Scientist: The target is a DUF2283 domain-containing protein from Actinomycetota: MTLTLGGITFDRVVYDADGDVLYLHVGDPSTAVEFEGVPEGHHVRYAVDGSLVGITLLSPKWLLEHDGEIVLTLPERTIRATDLRPVLAAV

The starting nanobody, numbered sequentially along its chain, is: QVQLVESGGGLVQVGGSLRLSCVVSGSDFSSYEVGWYRQAPGKRREMVADIFSNGKALYAGSVKGRFTISRDNAKKTSYLQMNNVKPEDTGVYYCRLENYEPYWGQGTQVTVSS

The predicted pose of the binder on its target:
């Protein structure tokens, strides 16, 4: 399964329903060397060349139900997601 | 086979302190994020704190300034120091280790009493 957010296509998509946590990676997760938190509380991962290779979305089901969207504020852009039902239901 | 075992839970008075431990076996540990989550009865599991492989820590707003997450890579252990505990801190505390797929422990109960 793949998921495209913010113009990035993630080919590793894992939803942990017990924790309401969605893990997204581009290719091998071991390539991530830098980790940052965004203001909204989610986590992002960067490769050595500075490319974004991972996102951890905290409480995505809760956020969609209560806010109608998930927002990640990055230094260069803002990523918004309003529909993750295919990924959340696939679990 | 990766296993996570939480310990250190128990009964603690409001305003008191408690230190939780998460011992990991079967993994490289030092390369992975370790997180602590908690779940109260009838509620969803919520993030409390995360510590990244580079030592950077992130906290939920409800615990910032009161809880401290740490890791000891030589012992393959993460710690959650809980200070100034409140009734809302009551719940089962789980640790999590990311290694391509999330790994969870079985949890340790923390009960805050007045």
């Amino acid at each position: 399964m793949t998921l495209t957010l913010g113009g990035i296509t993630f080919d590793r998509v894992v939803y942990d329903a017990d924790g309401d946590v969605l893990y997204l990676h581009v290719g091998d997760p071991s390539t991530a060397v830098e980790f940052e938190g965004v203001p909204e509380g989610h986590h992002v991962r960067y490769a050595v060349d500075g490319s974004l290779v991972g996102i951890t979305l905290l409480s995505p089901k809760w956020l969609l139900e209560h806010d109608g969207e998930i927002v990640l504020t990055l230094p260069e852009r803002t990523i918004r997601a309003t529909d993750l039902r295919p990924v959340l239901a696939a679990v | 086979q990766v296993q996570l075992v939480e310990s250190g839970g128990g009964l603690v008075q409001v305003g008191g302190s408690l230190r939780l431990s998460c011992v990991v076996s079967g993994s490289d540990f030092s390369s992975y994020e370790v997180g602590w989550y908690r779940q109260a009865p009838g509620k969803r599991r919520e993030m409390v704190a995360d510590i990244f492989s580079n030592g950077k820590a992130l906290y939920a707003g409800s615990v910032k300034g009161r809880f401290t997450i740490s890791r000891d890579n030589a012992k393959k252990t993460s710690y959650l120091q809980m200070n100034n505990v409140k009734p809302e801190d009551t719940g089962v505390y789980y640790c999590r280790l990311e290694n391509y797929e999330p790994y969870w422990g079985q949890g340790t109960q923390v009960t805050v009493s007045s």

Colleague: The structures and binding effects discussed here all come from prediction rather than measurement.

Scientist: What does D50N do in the binder's CDR2?

Colleague: It is predicted to weaken binding. Asp50 rests against target His43 and hydrogen-bonds to it. Asparagine keeps the size but drops the charge, which may matter for that bond, though the mutant cannot be placed reliably.

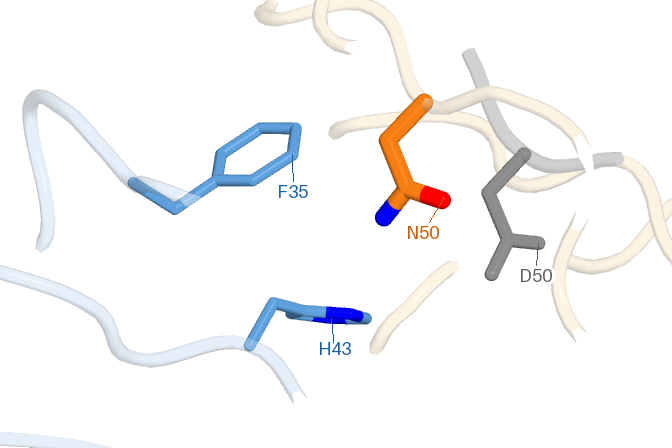
D50N near target Phe35 and His43, with the old side chain gray, the new one orange and target residues blue. Each close-up shows one of several predicted models, with close polar atoms joined by dashes; only those that persist from model to model count as bonds in the text.

Scientist: And Y100L, in CDR3?

Colleague: That scores below the starting design, which remains our template. Tyr100 only grazes target Arg12 and Pro29, and the leucine version has no dependable pose, so the contacts don't explain the loss.

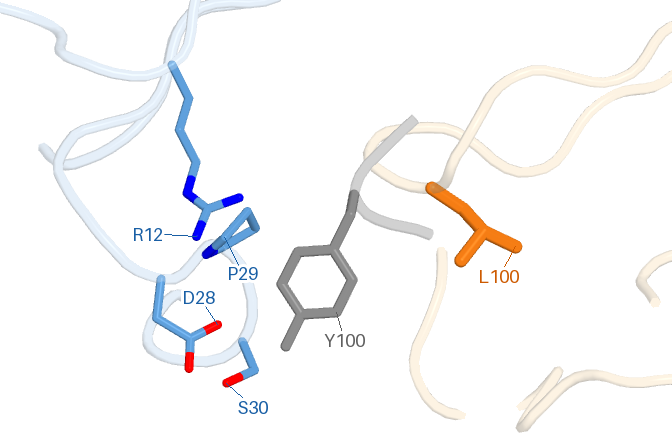
Y100L, laid onto the template's pose, with target Arg12, Asp28, Pro29 and Ser30.

Scientist: What about E33G, in CDR1?

Colleague: It is predicted to bind worse. Glu33 forms a salt bridge with target Arg45. The new arrangement is uncertain, but glycine cannot supply that charge and may also loosen the loop.

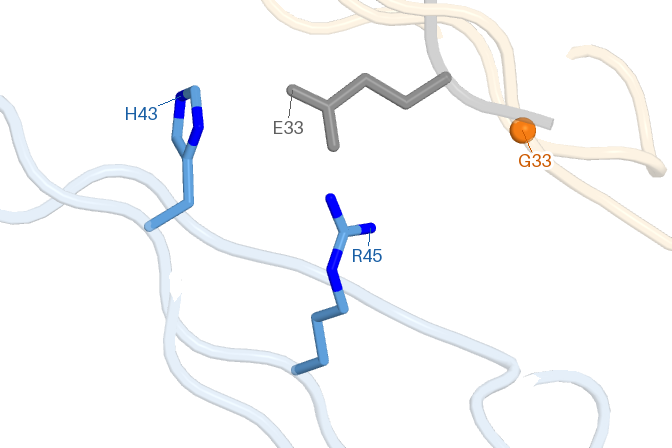
E33G with target His43 and Arg45.

Scientist: How does D50Y fare?

Colleague: It scores far below the template. A bulky ring replaces the small acid bonded to target His43, and no convincing complex emerges. Crowding is a plausible cause.

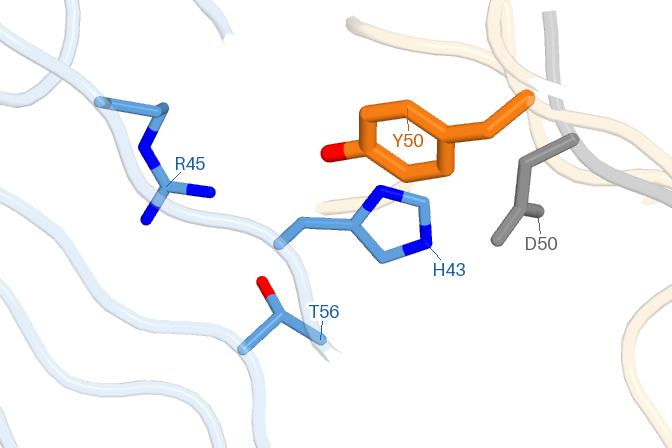
D50Y with target His43, Arg45 and Thr56.

Scientist: And F52Y, also in CDR2?

Colleague: By the model, it is less likely to bind. Binder Phe52 lies against target Phe35. Tyrosine adds only a hydroxyl, which may be hard to accommodate at this aromatic contact, though the mutant's placement is unresolved.

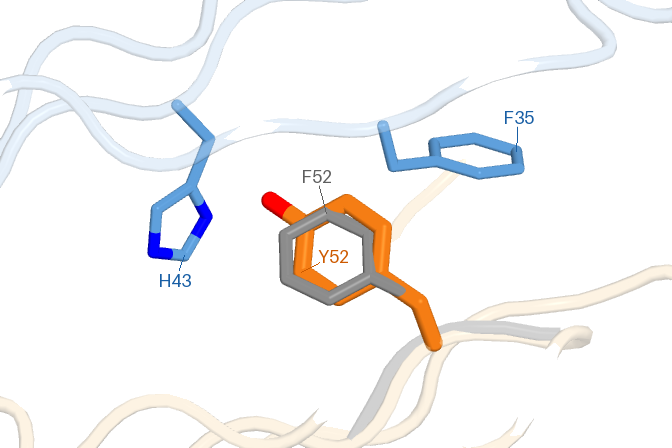
F52Y, overlaid on the template's pose, with target Phe35 and His43.

Scientist: What happens with L58N?

Colleague: Predicted binding weakens. The binder's Leu58, in CDR2, covers target Gly37 and His43. Glycine leaves its backbone accessible to a nonpolar side chain, and polar asparagine probably suits that surface less well. There is no trustworthy pose to confirm it.

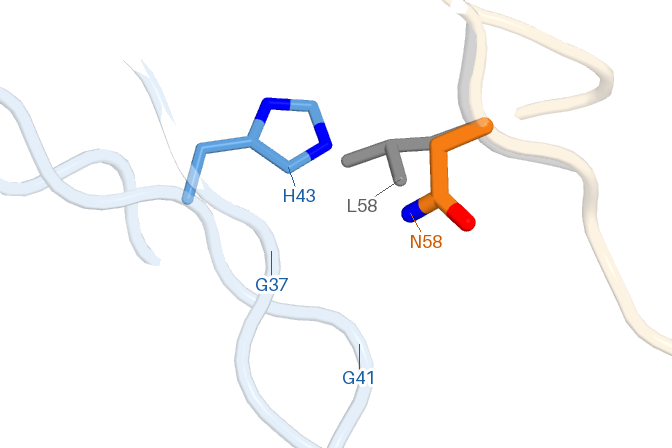
L58N, laid onto the template's pose, with target Gly37, Gly41 and His43.

Scientist: What about E98T/Y100W, in CDR3?

Colleague: The pair is predicted to strengthen binding and becomes the template. Thr98 keeps the contact Glu98 makes with target Tyr23. Where tyrosine only skims the surface, the larger Trp100 lies against target Arg12, Val14, His25 and Pro29. Elsewhere, binder Asn54 gains contact with target Phe35, and binder Asp50 loses its hydrogen bond to target His43. The broader packing may help, but neither mutation can be credited alone.

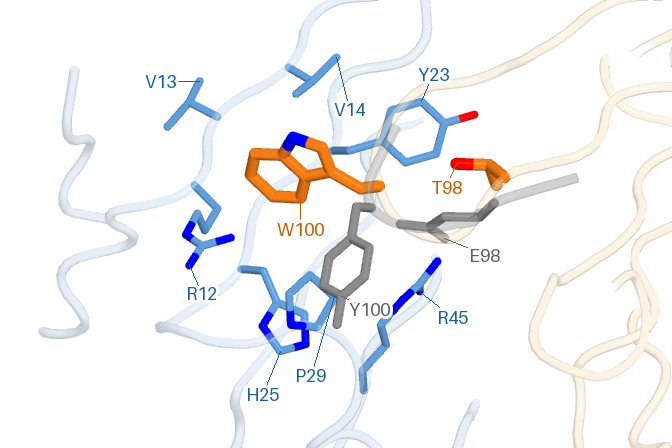
E98T/Y100W with target Arg12, Val13, Val14, Tyr23, His25, Pro29 and Arg45.

Scientist: From there, what does W100V do?

Colleague: It scores below the new template. Valine keeps the contact with target Pro29 but no longer reaches Arg12, Val14 or His25. That lost surface may be the cost here, though one comparison sets no general rule about size.

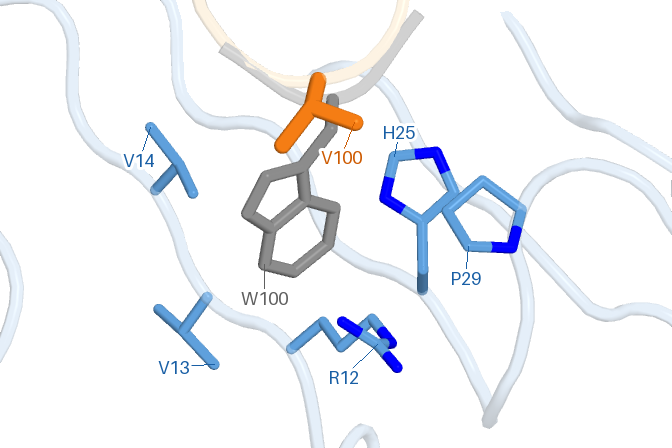
W100V with target Arg12, Val13, Val14, His25 and Pro29.

Scientist: And F52N/N54D, in CDR2?

Colleague: That design is predicted to bind far worse. In the template, Phe52 contacts target Phe35 and His43, and binder Asn54 also meets Phe35. The mutations remove a ring and put a charge beside a nonpolar side chain. Either could hurt, and no clear binding mode remains.

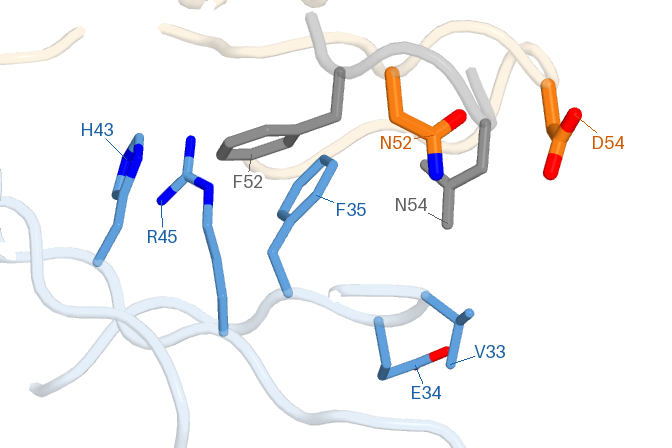
F52N/N54D with target Val33, Glu34, Phe35, His43 and Arg45.

Scientist: What about F52L?

Colleague: It scores far below the template too, without a settled pose. Leucine is still hydrophobic, which suggests that target Phe35 and His43 favor the flat shape of phenylalanine as well as its nonpolar character.

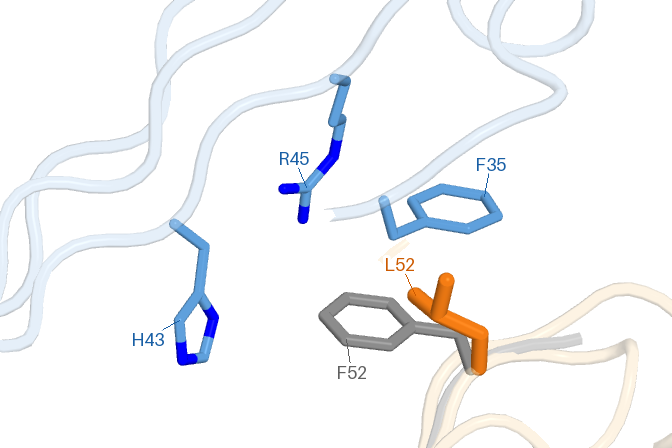
F52L, overlaid on the template's pose, with target Phe35, His43 and Arg45.

Scientist: And F52R?

Colleague: The model makes it much less likely to bind. The ring against target Phe35 and His43 gives way to a flexible, charged chain, which target Arg45 might repel. Where the mutant would sit is unclear.

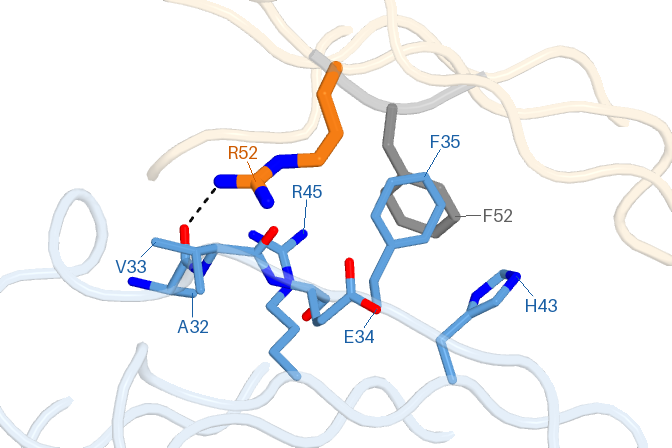
F52R with target Ala32, Val33, Glu34, Phe35, His43 and Arg45.

Scientist: How does K56R/N99G do?

Colleague: It is predicted to weaken binding greatly. Lys56, in CDR2, lies along target Phe35, hydrogen-bonds to its backbone and forms a salt bridge with target Glu36. Asn99, in CDR3, just brushes target Pro29. Arginine keeps the charge with a different geometry, while glycine frees the backbone. With both changed and no reliable structure, the blame can't be divided.

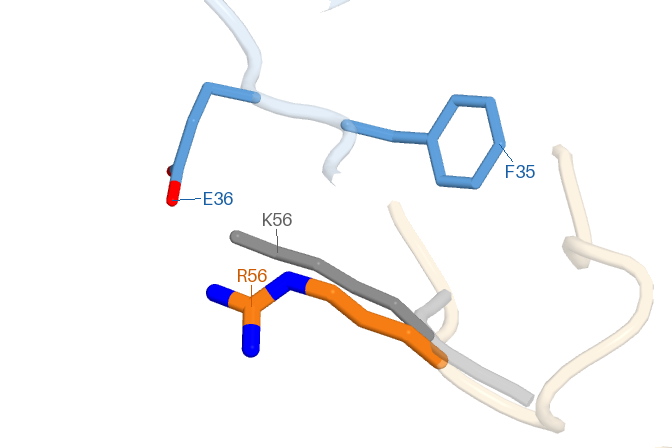
K56R, laid onto the template's pose, with target Phe35 and Glu36.

Scientist: What does S53T do in CDR2?

Colleague: It scores above the template and is carried forward. Serine and threonine both make only glancing contact with target Phe35, so the contacts don't account for the gain. The branched side chain might steady the loop.

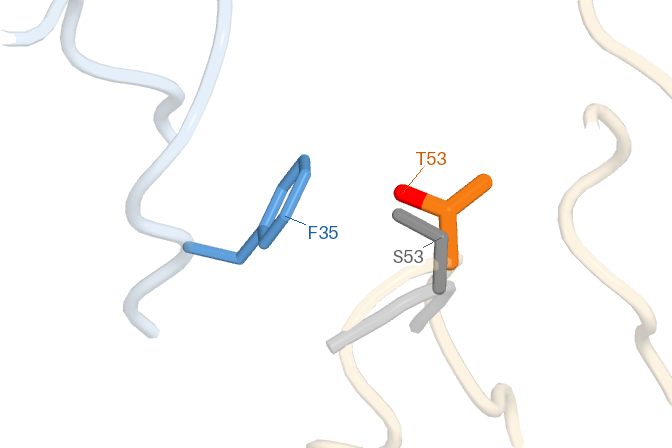
S53T with target Phe35.

Scientist: And D50N on this template?

Colleague: Here it is predicted to bind better, and it is kept. Asn50 sits against target His43 just as Asp50 does. In the starting design, where this mutation scores worse, the aspartate also hydrogen-bonds to His43. That bond is already absent from this template, so a neutral amide may now be easier to bury than an unpaired charge.

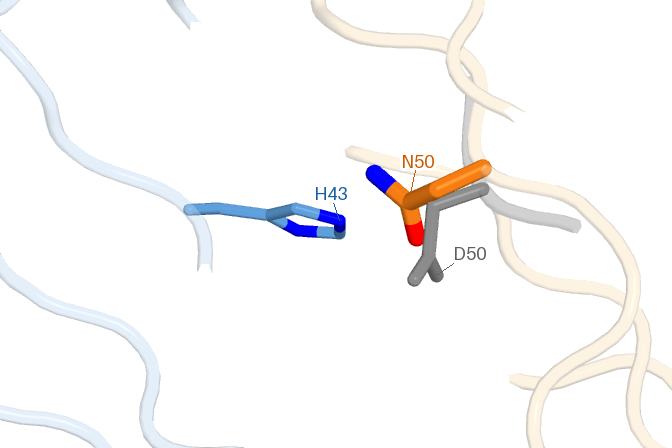
D50N with target His43.

Scientist: What about K56Q?

Colleague: It is predicted to weaken binding. Glutamine preserves both the packing against target Phe35 and the hydrogen bond to its backbone, but loses the salt bridge with target Glu36. That points to the lysine's positive charge as useful in itself.

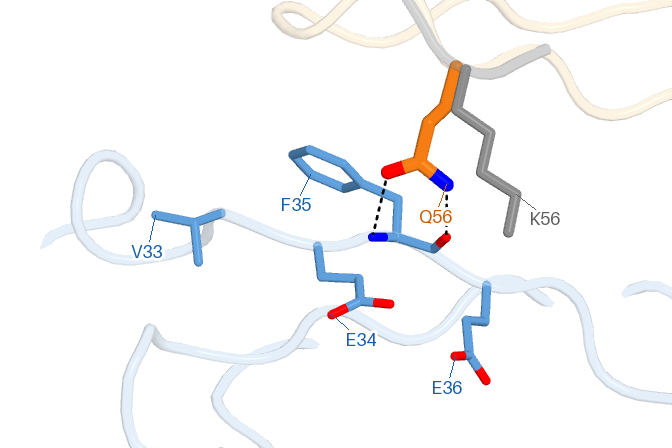
K56Q with target Val33, Glu34, Phe35 and Glu36.

Scientist: How does W100G fare?

Colleague: It scores above the template and replaces it. By this stage Trp100 leans only on target Pro29, and Gly100 makes marginal contact with target Val14 and Tyr23. Binder Arg96 gives up its hydrogen bond and packing with target Tyr23 and meets target Val21, while binder Glu33 loses its salt bridge with target Arg45. These changes don't readily explain a gain. Since valine scores below tryptophan in an earlier template, smaller is not simply better; glycine may permit a different loop shape.

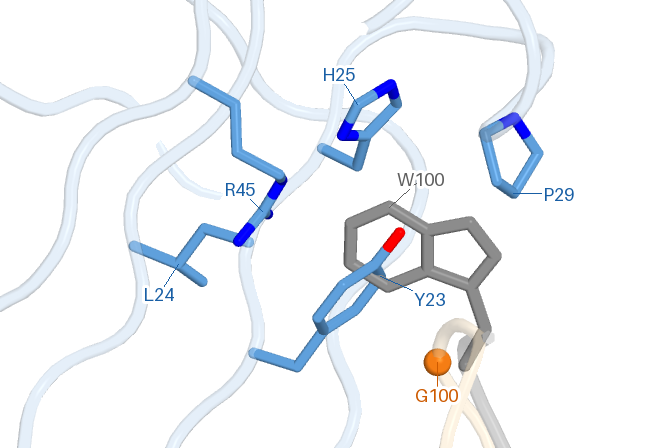
W100G with target Tyr23, Leu24, His25, Pro29 and Arg45.

Scientist: What happens with F52I?

Colleague: It is predicted to bind far worse, and the binder shifts. Ile52 touches target Val33 and Phe35 instead of Phe35 and His43. Binder Tyr37, Met47 and Asn50 lose their contacts with target Val21, Leu58 and His43, respectively. In exchange, binder Arg44 meets target Ser59, Asn50 meets target Phe35, and binder Asn54 hydrogen-bonds to the backbone of target Val33. The phenyl ring seems to help hold the wider interface in register.

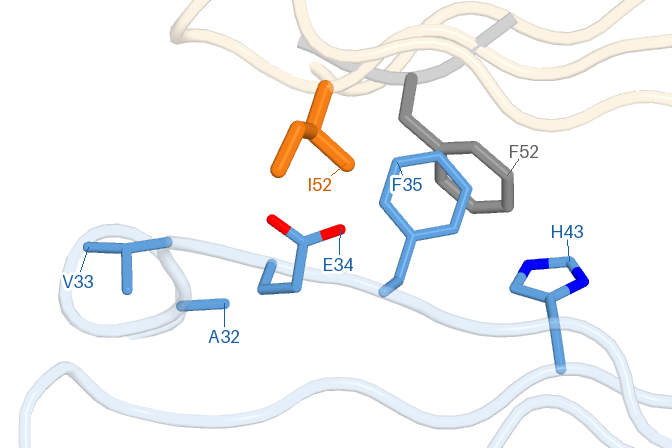
F52I with target Ala32, Val33, Glu34, Phe35 and His43.

Scientist: And N99G by itself?

Colleague: By the model, it is far less likely to bind. Asn99 scarcely reaches target Tyr23 and Pro29, yet the glycine version cannot be positioned with confidence. Direct contacts don't explain that, so asparagine may support the shape of CDR3. This mutation could also account for the K56R/N99G result, leaving the effect of arginine unknown.

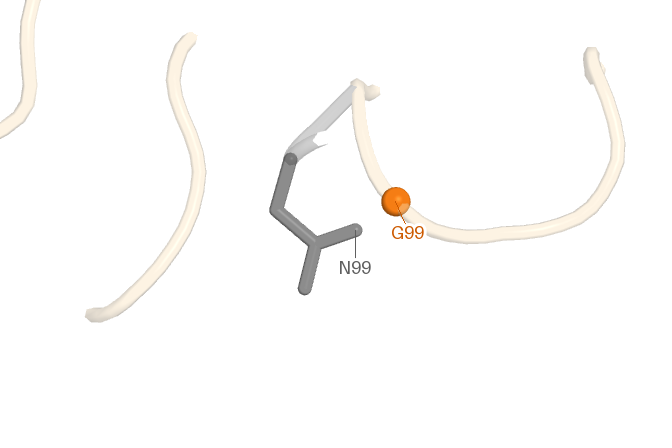
N99G, laid onto the template's pose, with no target residue close enough to draw.

Scientist: Which design comes out best overall?

Colleague: The one carrying D50N/S53T/E98T/Y100G, which is predicted to bind far better than the start and has a confidently modelled interface: QVQLVESGGGLVQVGGSLRLSCVVSGSDFSSYEVGWYRQAPGKRREMVANIFTNGKALYAGSVKGRFTISRDNAKKTSYLQMNNVKPEDTGVYYCRLTNGEPYWGQGTQVTVSS

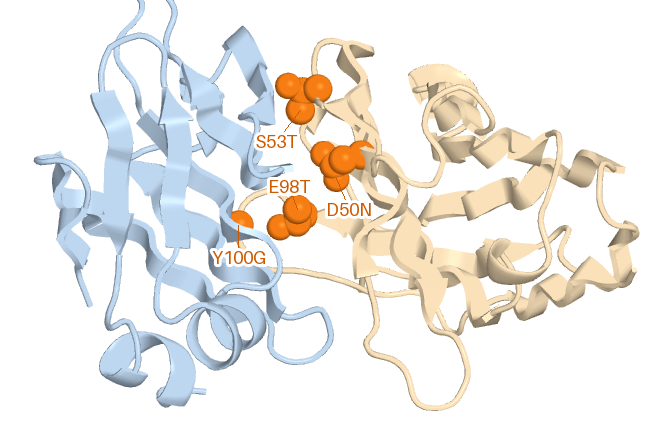
The whole final complex, with the target pale blue, the binder pale orange and side chains that differ from the start as orange spheres.

Scientist: So what does this target want from a binder?

Colleague: The predictions favor a CDR2 fitted around target Phe35 and His43. That means phenylalanine at binder position 52, lysine at 56 to pair with target Glu36, and nonpolar leucine at 58 over target Gly37 and His43. They favor threonine at 53 and a compact polar residue at 50, with asparagine preferred once the hydrogen bond to His43 is gone.

The modelled interface also draws on binder residues left unvaried here. In the framework, Tyr37 and Met47 cover target Val21 and Leu58, Arg44 engages target Ser59 and Trp62, and Trp104 hydrogen-bonds to target Asp16, which also forms a salt bridge with Arg96 of CDR3. Further along that loop, the favored combination is Thr98, Asn99 and Gly100, perhaps more for shape than for contact.

The predictions argue against replacing the binder's Phe52, even with another hydrophobic residue, and against tyrosine at 50, losing the charge at 56, asparagine at 58 or glycine at 99. Glycine at 33 and leucine or valine at 100 also score worse on earlier templates, though D50N shows that a preference can reverse as the rest of the binder changes.